# Side-chain changes in an antibody Fv modelled against a DUF2007 protein

## The starting design and its site

The starting design was an antibody Fv that lay across a helix and the following loop of a DUF2007 domain-containing protein from Candidatus Roizmanbacteria. All structures and binding outcomes described here were computed, and none was measured.

Target sequence: MLKKIKREFRKQLKLVKKFSDRIEAELAKEILEAYHINAYMFRNYFGQVTAIFVNPYDYARATQVLNLTR

Starting design: VH: QVQLVQSGAEVKKPGASVKVSCKASGYGSKVYILHWVRQAPGQGLEWMGRIIYEIGLTKYAPRLQDRVTMTRDTSTSTVYMELSSLRSEDTAVYYCARLRFSSSTSYWGQGTTVTVSS VL: DVVMTQSPLSLPVTLGQPASISCKSSQSVLHSNGNNYLHWFQQRPGQSPRRLIYKASNRDSGVPDRFSGSGSGTDFTLKISRVEAEDVGVYYCMQNLHLPATFGQGTRLEIK

Residues are numbered sequentially along each chain, without an antibody numbering scheme, and binder residues are labelled heavy or light. The heavy chain covered the target helix from Ile23 to Glu33 and also reached target Thr69. The light chain gathered around target His36 and Asn38 in the loop, while light Lys55 formed a salt bridge with target Glu33. Each round was compared with the baseline, the best design up to that point.

## Heavy CDR-H1 along the helix

Round 1 tested heavy p.Lys30Thr, replacing a lysine that rested against target Ile23. The change was predicted to be harmless but offered no gain, and it was not kept. Threonine made no lasting contact, and light Tyr37 lost its hydrogen bond to target His36, suggesting that neither interaction was decisive.

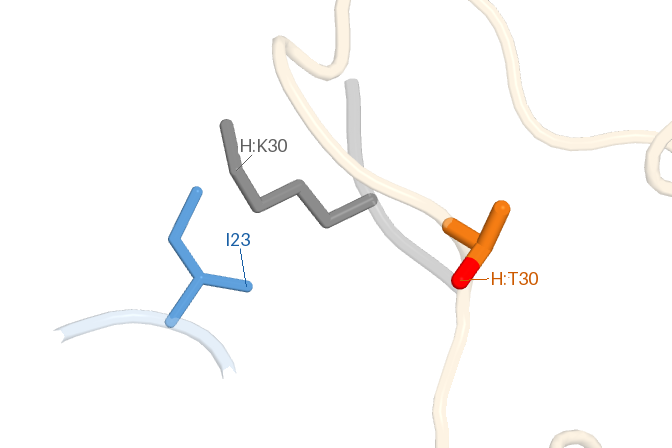
Heavy p.Lys30Thr beside target Ile23, with the old side chain in gray, the new one in orange and the target residue in blue. In every panel, a dashed line is a polar contact in that particular model; a bond that most other predictions lack is treated as absent in the text.

In round 2, heavy p.Tyr32Ser removed a tyrosine that hydrogen-bonded to target Glu26 and lay against Leu27 and Glu30. Predicted affinity decreased, and the baseline stood. The variant could not be placed reliably on the target. In this setting, the small serine may have left a gap that nothing else filled.

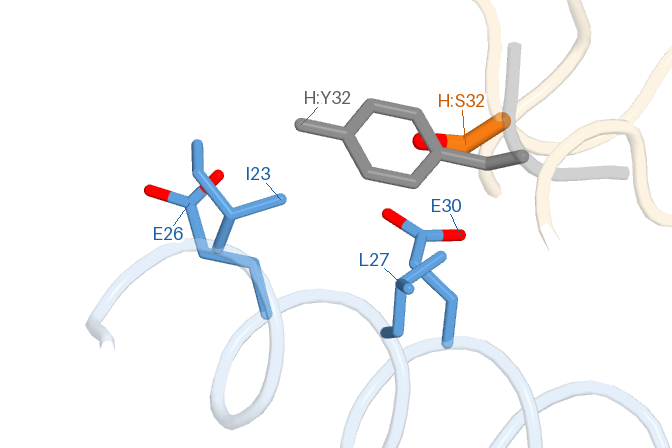
Heavy p.Tyr32Ser with target Ile23, Glu26, Leu27 and Glu30.

## The light chain around target His36 and Asn38

Round 3 introduced light p.Tyr37Gln in CDR-L1, where tyrosine both leaned on target His36 and hydrogen-bonded to it. The predicted effect was negative, so tyrosine stayed. No dependable binding arrangement emerged. Glutamine can form hydrogen bonds, but its flexible chain probably could not replace a broad, rigid ring.

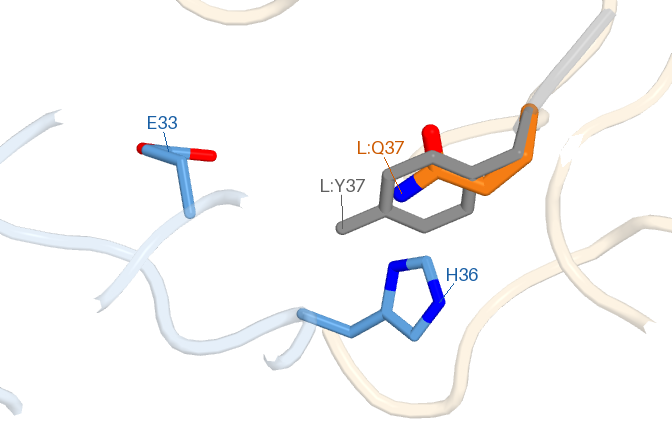
Light p.Tyr37Gln overlaid on the baseline pose, with target Glu33 and His36.

Round 4 replaced the same partner of target His36 through light p.Tyr37Leu. This variant was less likely to bind, by the model, and was set aside. Its position on the target was also uncertain. Hydrophobic character alone was apparently no substitute for tyrosine's shape and reach.

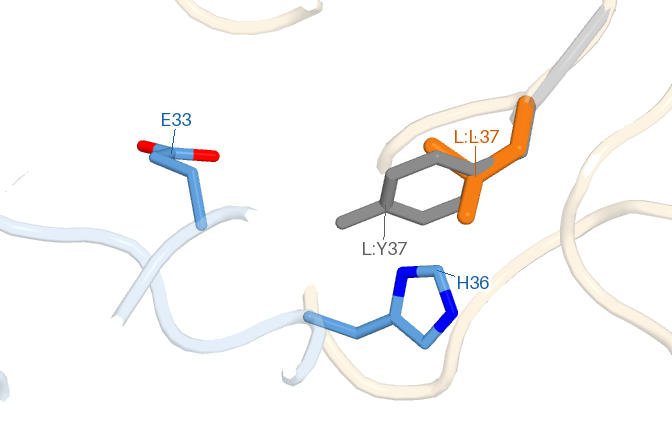
Light p.Tyr37Leu overlaid on the baseline pose, with target Glu33 and His36.

In round 5, light p.Leu97Pro altered a CDR-L3 leucine that also sat against target His36. The change was predicted to be harmful and was dropped. The modelled complex was too uncertain for contacts to be read. Proline restricts the backbone and lacks an amide hydrogen, so it may have distorted the loop.

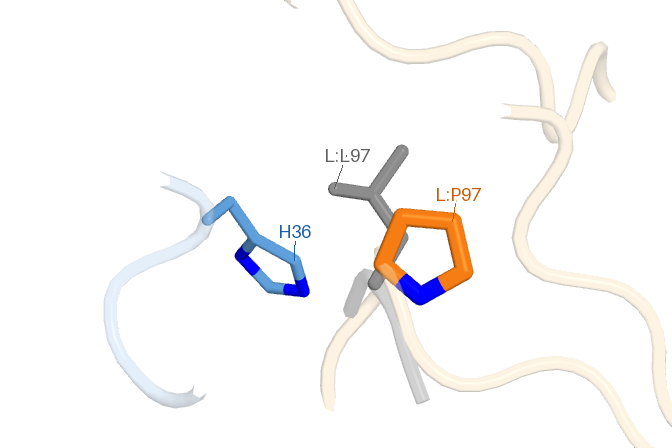
Light p.Leu97Pro next to target His36.

Round 6 tested light p.Asn33Ser. This CDR-L1 asparagine hydrogen-bonded to the backbone of target His36 and met target Asn38 through packing and a backbone hydrogen bond. The variant was expected to be a weaker binder, leaving the starting design as the baseline. It had no well-defined placement, perhaps because serine was too short to span the same partners.

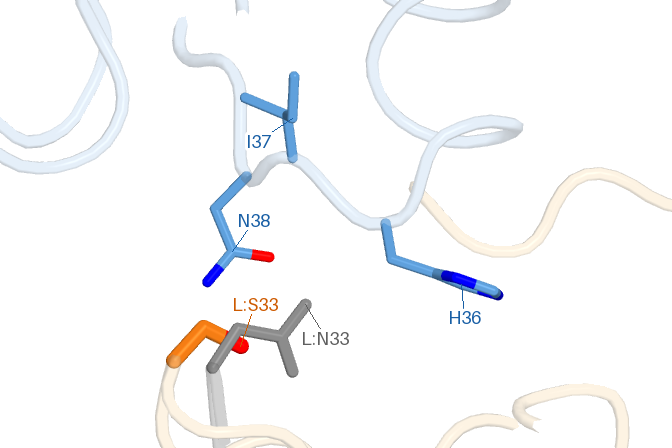
Light p.Asn33Ser with target His36, Ile37 and Asn38.

## The heavy-chain loops and their light-chain neighbours

Round 7 made heavy p.Ser104Asp in CDR-H3, at a serine that had no persistent contact with the target. Predicted affinity increased, and the variant became the baseline. Aspartate did not engage the target either, and light Tyr37 lost its hydrogen bond to target His36. The contacts did not explain the gain.

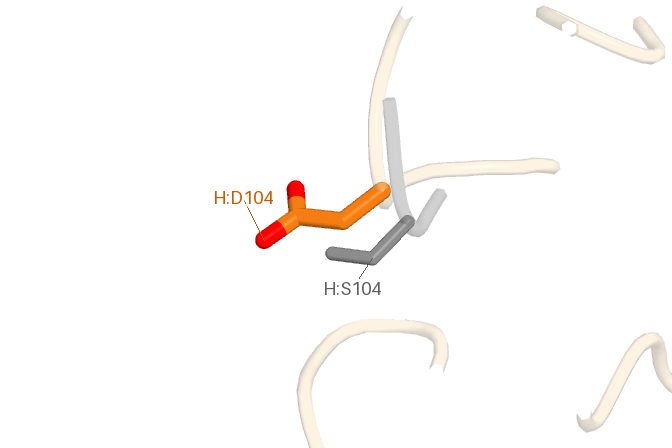
Heavy p.Ser104Asp, with no target residue near enough to be drawn.

Round 8 combined heavy p.Tyr32Ser with heavy p.Ile52Arg in CDR-H2. In this baseline, the tyrosine only grazed target Leu27 and Glu30, and the isoleucine lay against target Ile31. The predicted effect was strongly positive, and both changes were carried forward.

Heavy Ser32 settled against target Leu27 and Ile31 and hydrogen-bonded to Glu30. Heavy Arg52 kept the contact with target Ile31 and added a hydrogen bond to the backbone of Val65. Elsewhere, heavy Lys30 reached target Leu27 and heavy Arg50 bonded to the backbone of target Ala34, while heavy Ile33 left target Glu30. Arginine plausibly suited the site because its aliphatic stem could cover a hydrophobic residue while its tip reached a carbonyl, and serine may have allowed a closer approach. Serine had been unfavourable in round 2, so its effect may have depended on its neighbours. Arginine was never introduced alone, however, and the gain could be assigned only to the pair.

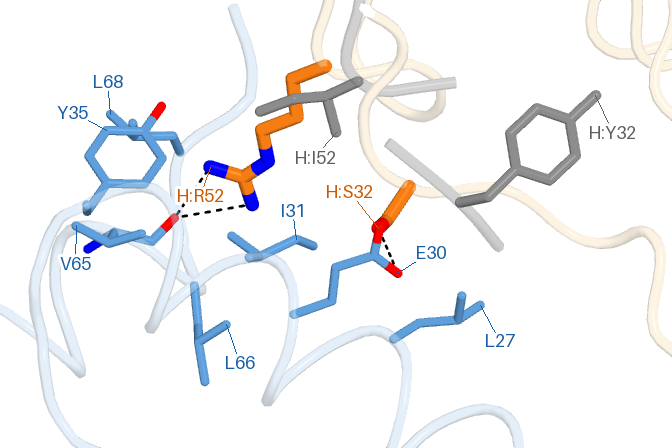
Heavy p.Ile52Arg and p.Tyr32Ser among target residues including Leu27, Glu30, Ile31 and Val65.

In round 9, light p.Leu97Gln exchanged the leucine adjoining target His36 for a polar side chain. Predicted affinity was essentially unchanged, and leucine was retained. Glutamine only brushed the histidine. Close hydrophobic contact thus seemed dispensable here, consistent with a backbone explanation for the earlier proline result.

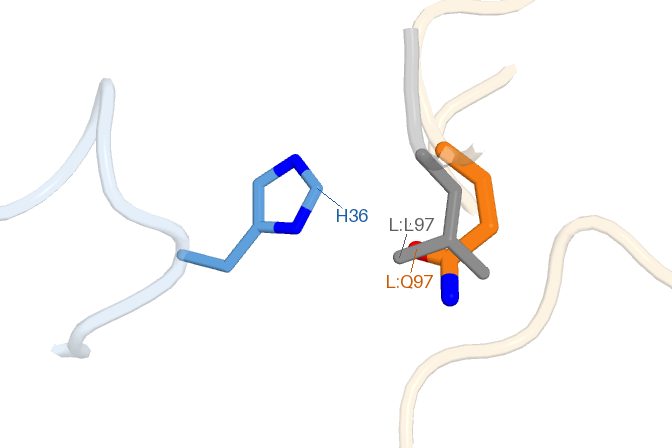
Light p.Leu97Gln next to target His36.

Round 10 paired heavy p.Leu99Trp with heavy p.Arg100Lys in CDR-H3. The leucine had no regular target partner, whereas the arginine lay along target Glu30. The predicted effect was neutral, and neither change was adopted. Tryptophan skimmed target Glu30, and lysine kept that contact while forming a salt bridge with target Glu26. Heavy Phe101 gained contact with target Glu33, heavy Ser102 traded interactions at target Lys29 and Glu33 for one at Glu26, and heavy Arg50 lost its bond to target Ala34. Gains and losses may have cancelled.

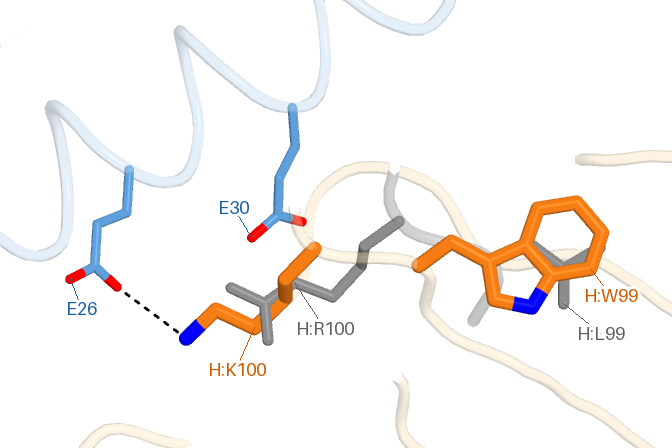
Heavy p.Arg100Lys and p.Leu99Trp with target Glu26 and Glu30.

Round 11 brought together heavy p.Arg52Phe and light p.His31Asn. The arginine linked target Ile31 with the Val65 backbone, and the histidine rested on target His36. The variant was expected to be a much weaker binder and was discarded. Phenylalanine contacted target Ile31 and Ala34, and asparagine hydrogen-bonded to the backbone of target His36. However, the Fv shifted: heavy Lys30 lost its salt bridge to target Glu24, and both it and heavy Ser32 parted from target Leu27. Phenylalanine's side chain cannot donate a hydrogen bond, so loss of the anchor at target Val65 was a plausible cause, although the two changes were not separated.

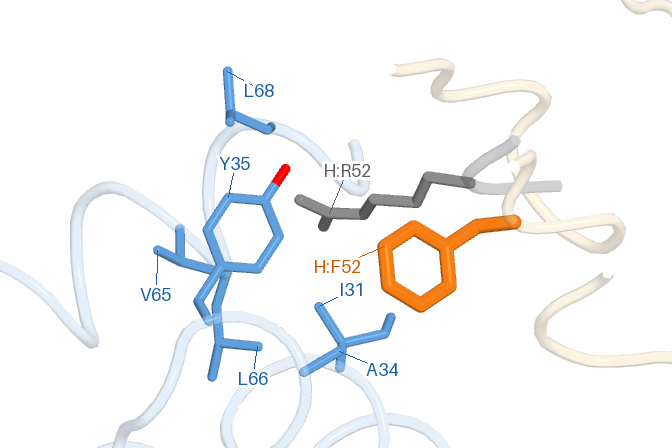
Heavy p.Arg52Phe with target Ile31, Ala34, Tyr35, Val65, Leu66 and Leu68.

In round 12, heavy p.Phe101Leu replaced a CDR-H3 ring in marginal contact with target Glu33. The change was predicted to be helpful and entered the baseline. Leucine touched the glutamate just as lightly, and heavy Ser102 lost a backbone hydrogen bond to target Lys29. These contacts gave no clear reason for the improvement.

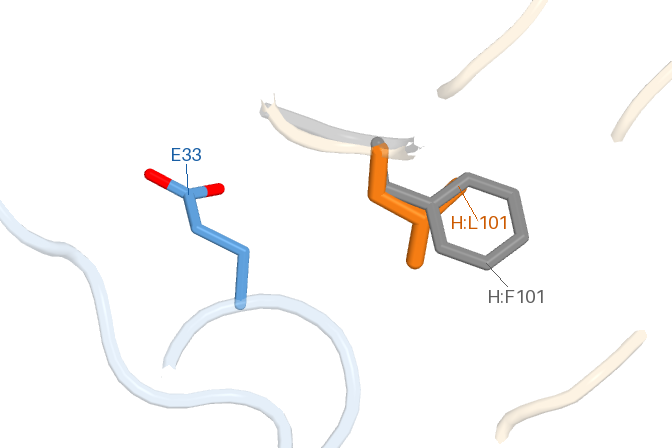
Heavy p.Phe101Leu beside target Glu33.

Round 13 combined heavy p.Arg52Thr, at the residue touching target Ile31 and Val65, with light p.Asn33Ser, at the residue bonded to target His36 and Asn38. Predicted affinity decreased sharply, and the baseline was kept. No trustworthy model of the complex resulted. Shortening both side chains may have loosened the hold of both chains at once. Because the serine had already been unfavourable alone, threonine's share remained unknown.

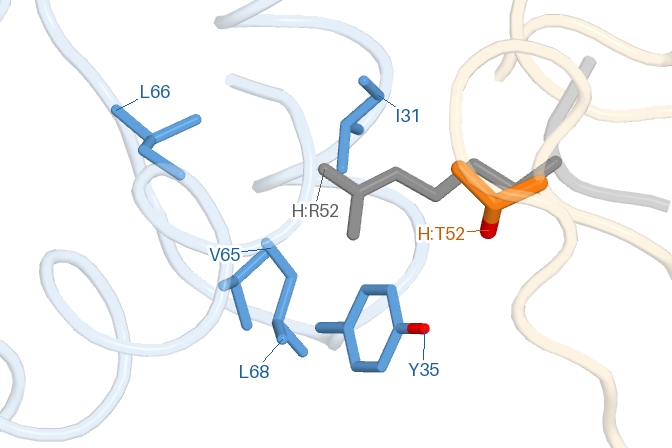
Heavy p.Arg52Thr with target Ile31, Tyr35, Val65, Leu66 and Leu68.

## Target Glu33 and the adjoining loop

Round 14 tested light p.Asn33His with light p.Asn35Tyr. Both asparagines hydrogen-bonded to target Asn38, and the first also bonded to the backbone of target His36. By the model, the variant was far less likely to bind, and it was not kept. Histidine lay against target Tyr57 instead, while tyrosine contacted target Asn38 and hydrogen-bonded to it and to Tyr40. Further contacts appeared, including a salt bridge from heavy Arg100 to target Glu30, although heavy Ser102 left target Lys29. The additions apparently could not replace the backbone interactions of light Asn33, an interpretation that fitted round 6 but did not exclude a cost from the tyrosine.

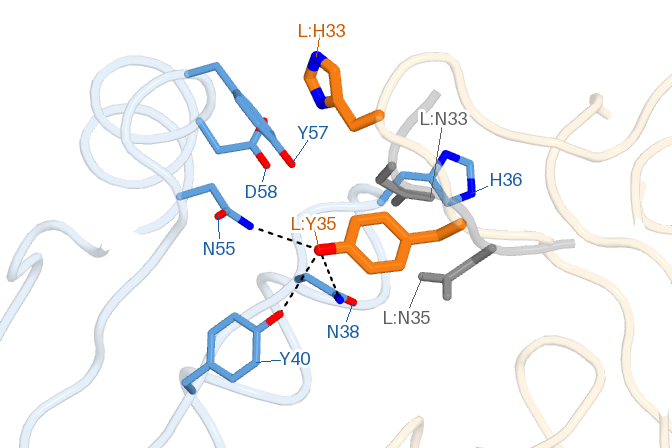
Light p.Asn33His and p.Asn35Tyr among target residues including His36, Asn38, Tyr40 and Tyr57.

Round 15 applied heavy p.Leu101Val to the leucine that lightly touched target Glu33. The predicted effect was negative, so leucine remained. Valine sat more firmly against the glutamate, heavy Ile33 reached target Ala34, and heavy Arg100 formed a salt bridge with target Glu26. However, heavy Ser102 lost contact with target Lys29 and Glu33, and heavy Asp104 approached the similarly charged target Glu26. Unlike leucine and phenylalanine, valine branches next to the backbone, which may have reshaped the loop unfavourably.

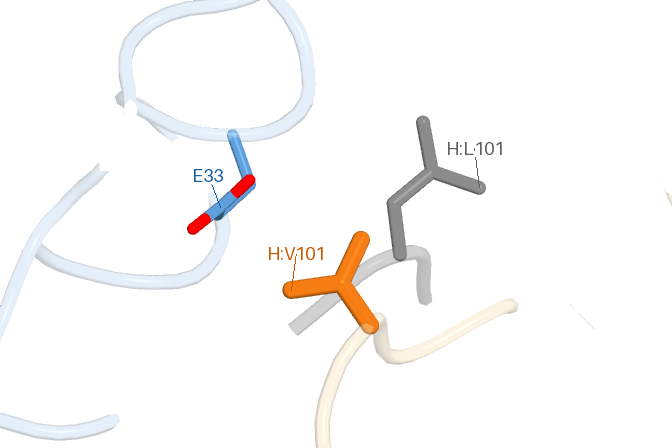
Heavy p.Leu101Val beside target Glu33.

In round 16, light p.Tyr37Phe removed the hydroxyl from a tyrosine that still leaned on target His36 but no longer hydrogen-bonded to it. The change was predicted to be harmful and was not adopted. The ring contact survived, and heavy Arg100 and Leu101 gained interactions with target Glu30 and Glu33, respectively. Meanwhile, heavy Ser102 withdrew from target Lys29 and Glu33, and light Asn33 lost its packing against target Asn38. With glutamine and leucine also unfavourable, the whole tyrosine seemed to matter, its hydroxyl perhaps helping to position nearby loops.

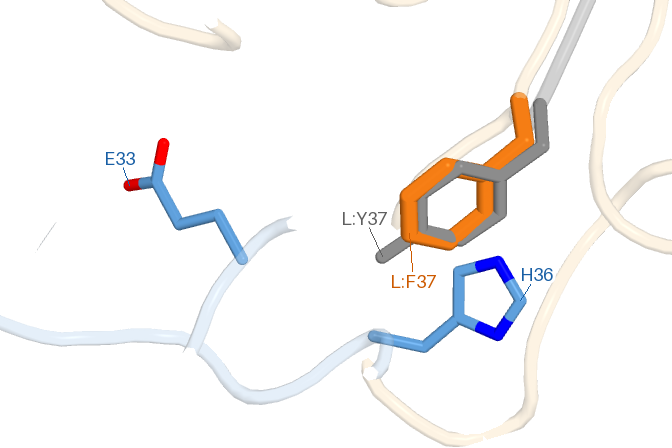
Light p.Tyr37Phe with target Glu33 and His36.

Round 17 introduced light p.Lys55Asn in CDR-L2, where lysine formed the salt bridge with target Glu33. Predicted affinity decreased, and lysine stayed. Asparagine found no stable target partner. Heavy Leu101 moved against target Glu33 and heavy Ser102 exchanged packing there for a hydrogen bond, while light Asn33 lost its packing against target Asn38. These uncharged contacts probably could not compensate for a long, positive side chain facing the glutamate.

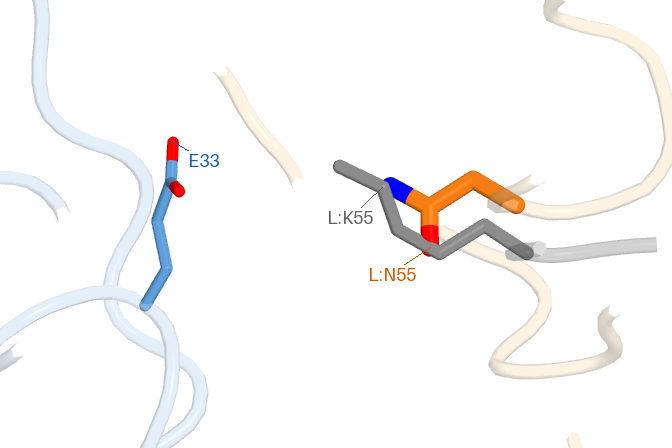
Light p.Lys55Asn beside target Glu33.

## The whole interface

The best design was the baseline established in round 12, carrying heavy p.Tyr32Ser, p.Ile52Arg, p.Phe101Leu and p.Ser104Asp with an unchanged light chain. It was expected to be a much stronger binder than the starting design, and its interface was modelled with confidence.

Final design: VH: QVQLVQSGAEVKKPGASVKVSCKASGYGSKVSILHWVRQAPGQGLEWMGRIRYEIGLTKYAPRLQDRVTMTRDTSTSTVYMELSSLRSEDTAVYYCARLRLSSDTSYWGQGTTVTVSS VL: DVVMTQSPLSLPVTLGQPASISCKSSQSVLHSNGNNYLHWFQQRPGQSPRRLIYKASNRDSGVPDRFSGSGSGTDFTLKISRVEAEDVGVYYCMQNLHLPATFGQGTRLEIK

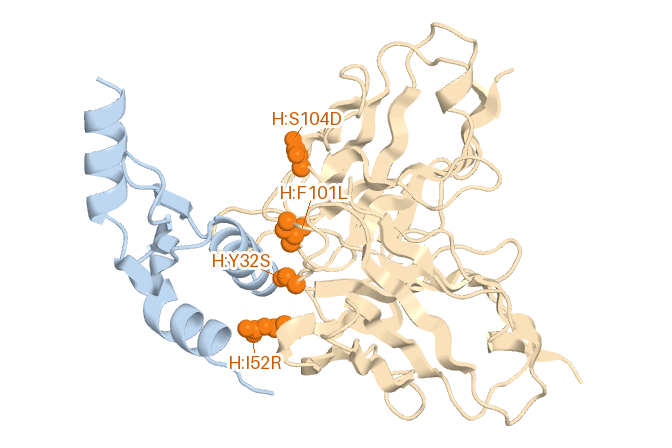
The final complex, with the target in pale blue, the binder in pale orange and the side chains that differ from the start as orange spheres.

On the hydrophobic patch at target Leu27 and Ile31, the predictions favoured a small residue at heavy position 32 paired with arginine at heavy position 52, which was long enough to hydrogen-bond to the target Val65 backbone. Heavy Ile55 covered nearby target Leu68 and Thr69. Positive side chains met the helix's acidic residues, with heavy Lys30 at target Glu24, heavy Arg98 at target Glu30 and light Lys55 at target Glu33, although only the last bridge was probed by a single change. Heavy Arg72 remained close to target Arg70, a possible repulsion that was not directly tested.

At the target loop, the predictions favoured keeping light Asn33 for its backbone hydrogen bonds, alongside light Asn35, and an intact light Tyr37 against target His36. In CDR-H3 they preferred heavy Leu101 to phenylalanine or valine, and heavy Asp104 to serine, for reasons not evident from direct contacts. They argued against proline at light position 97, shrinking heavy Tyr32 on its own, replacing light Lys55 with a short neutral residue, and combinations that gave up heavy Arg52 or light Asn33, even when new contacts appeared in exchange.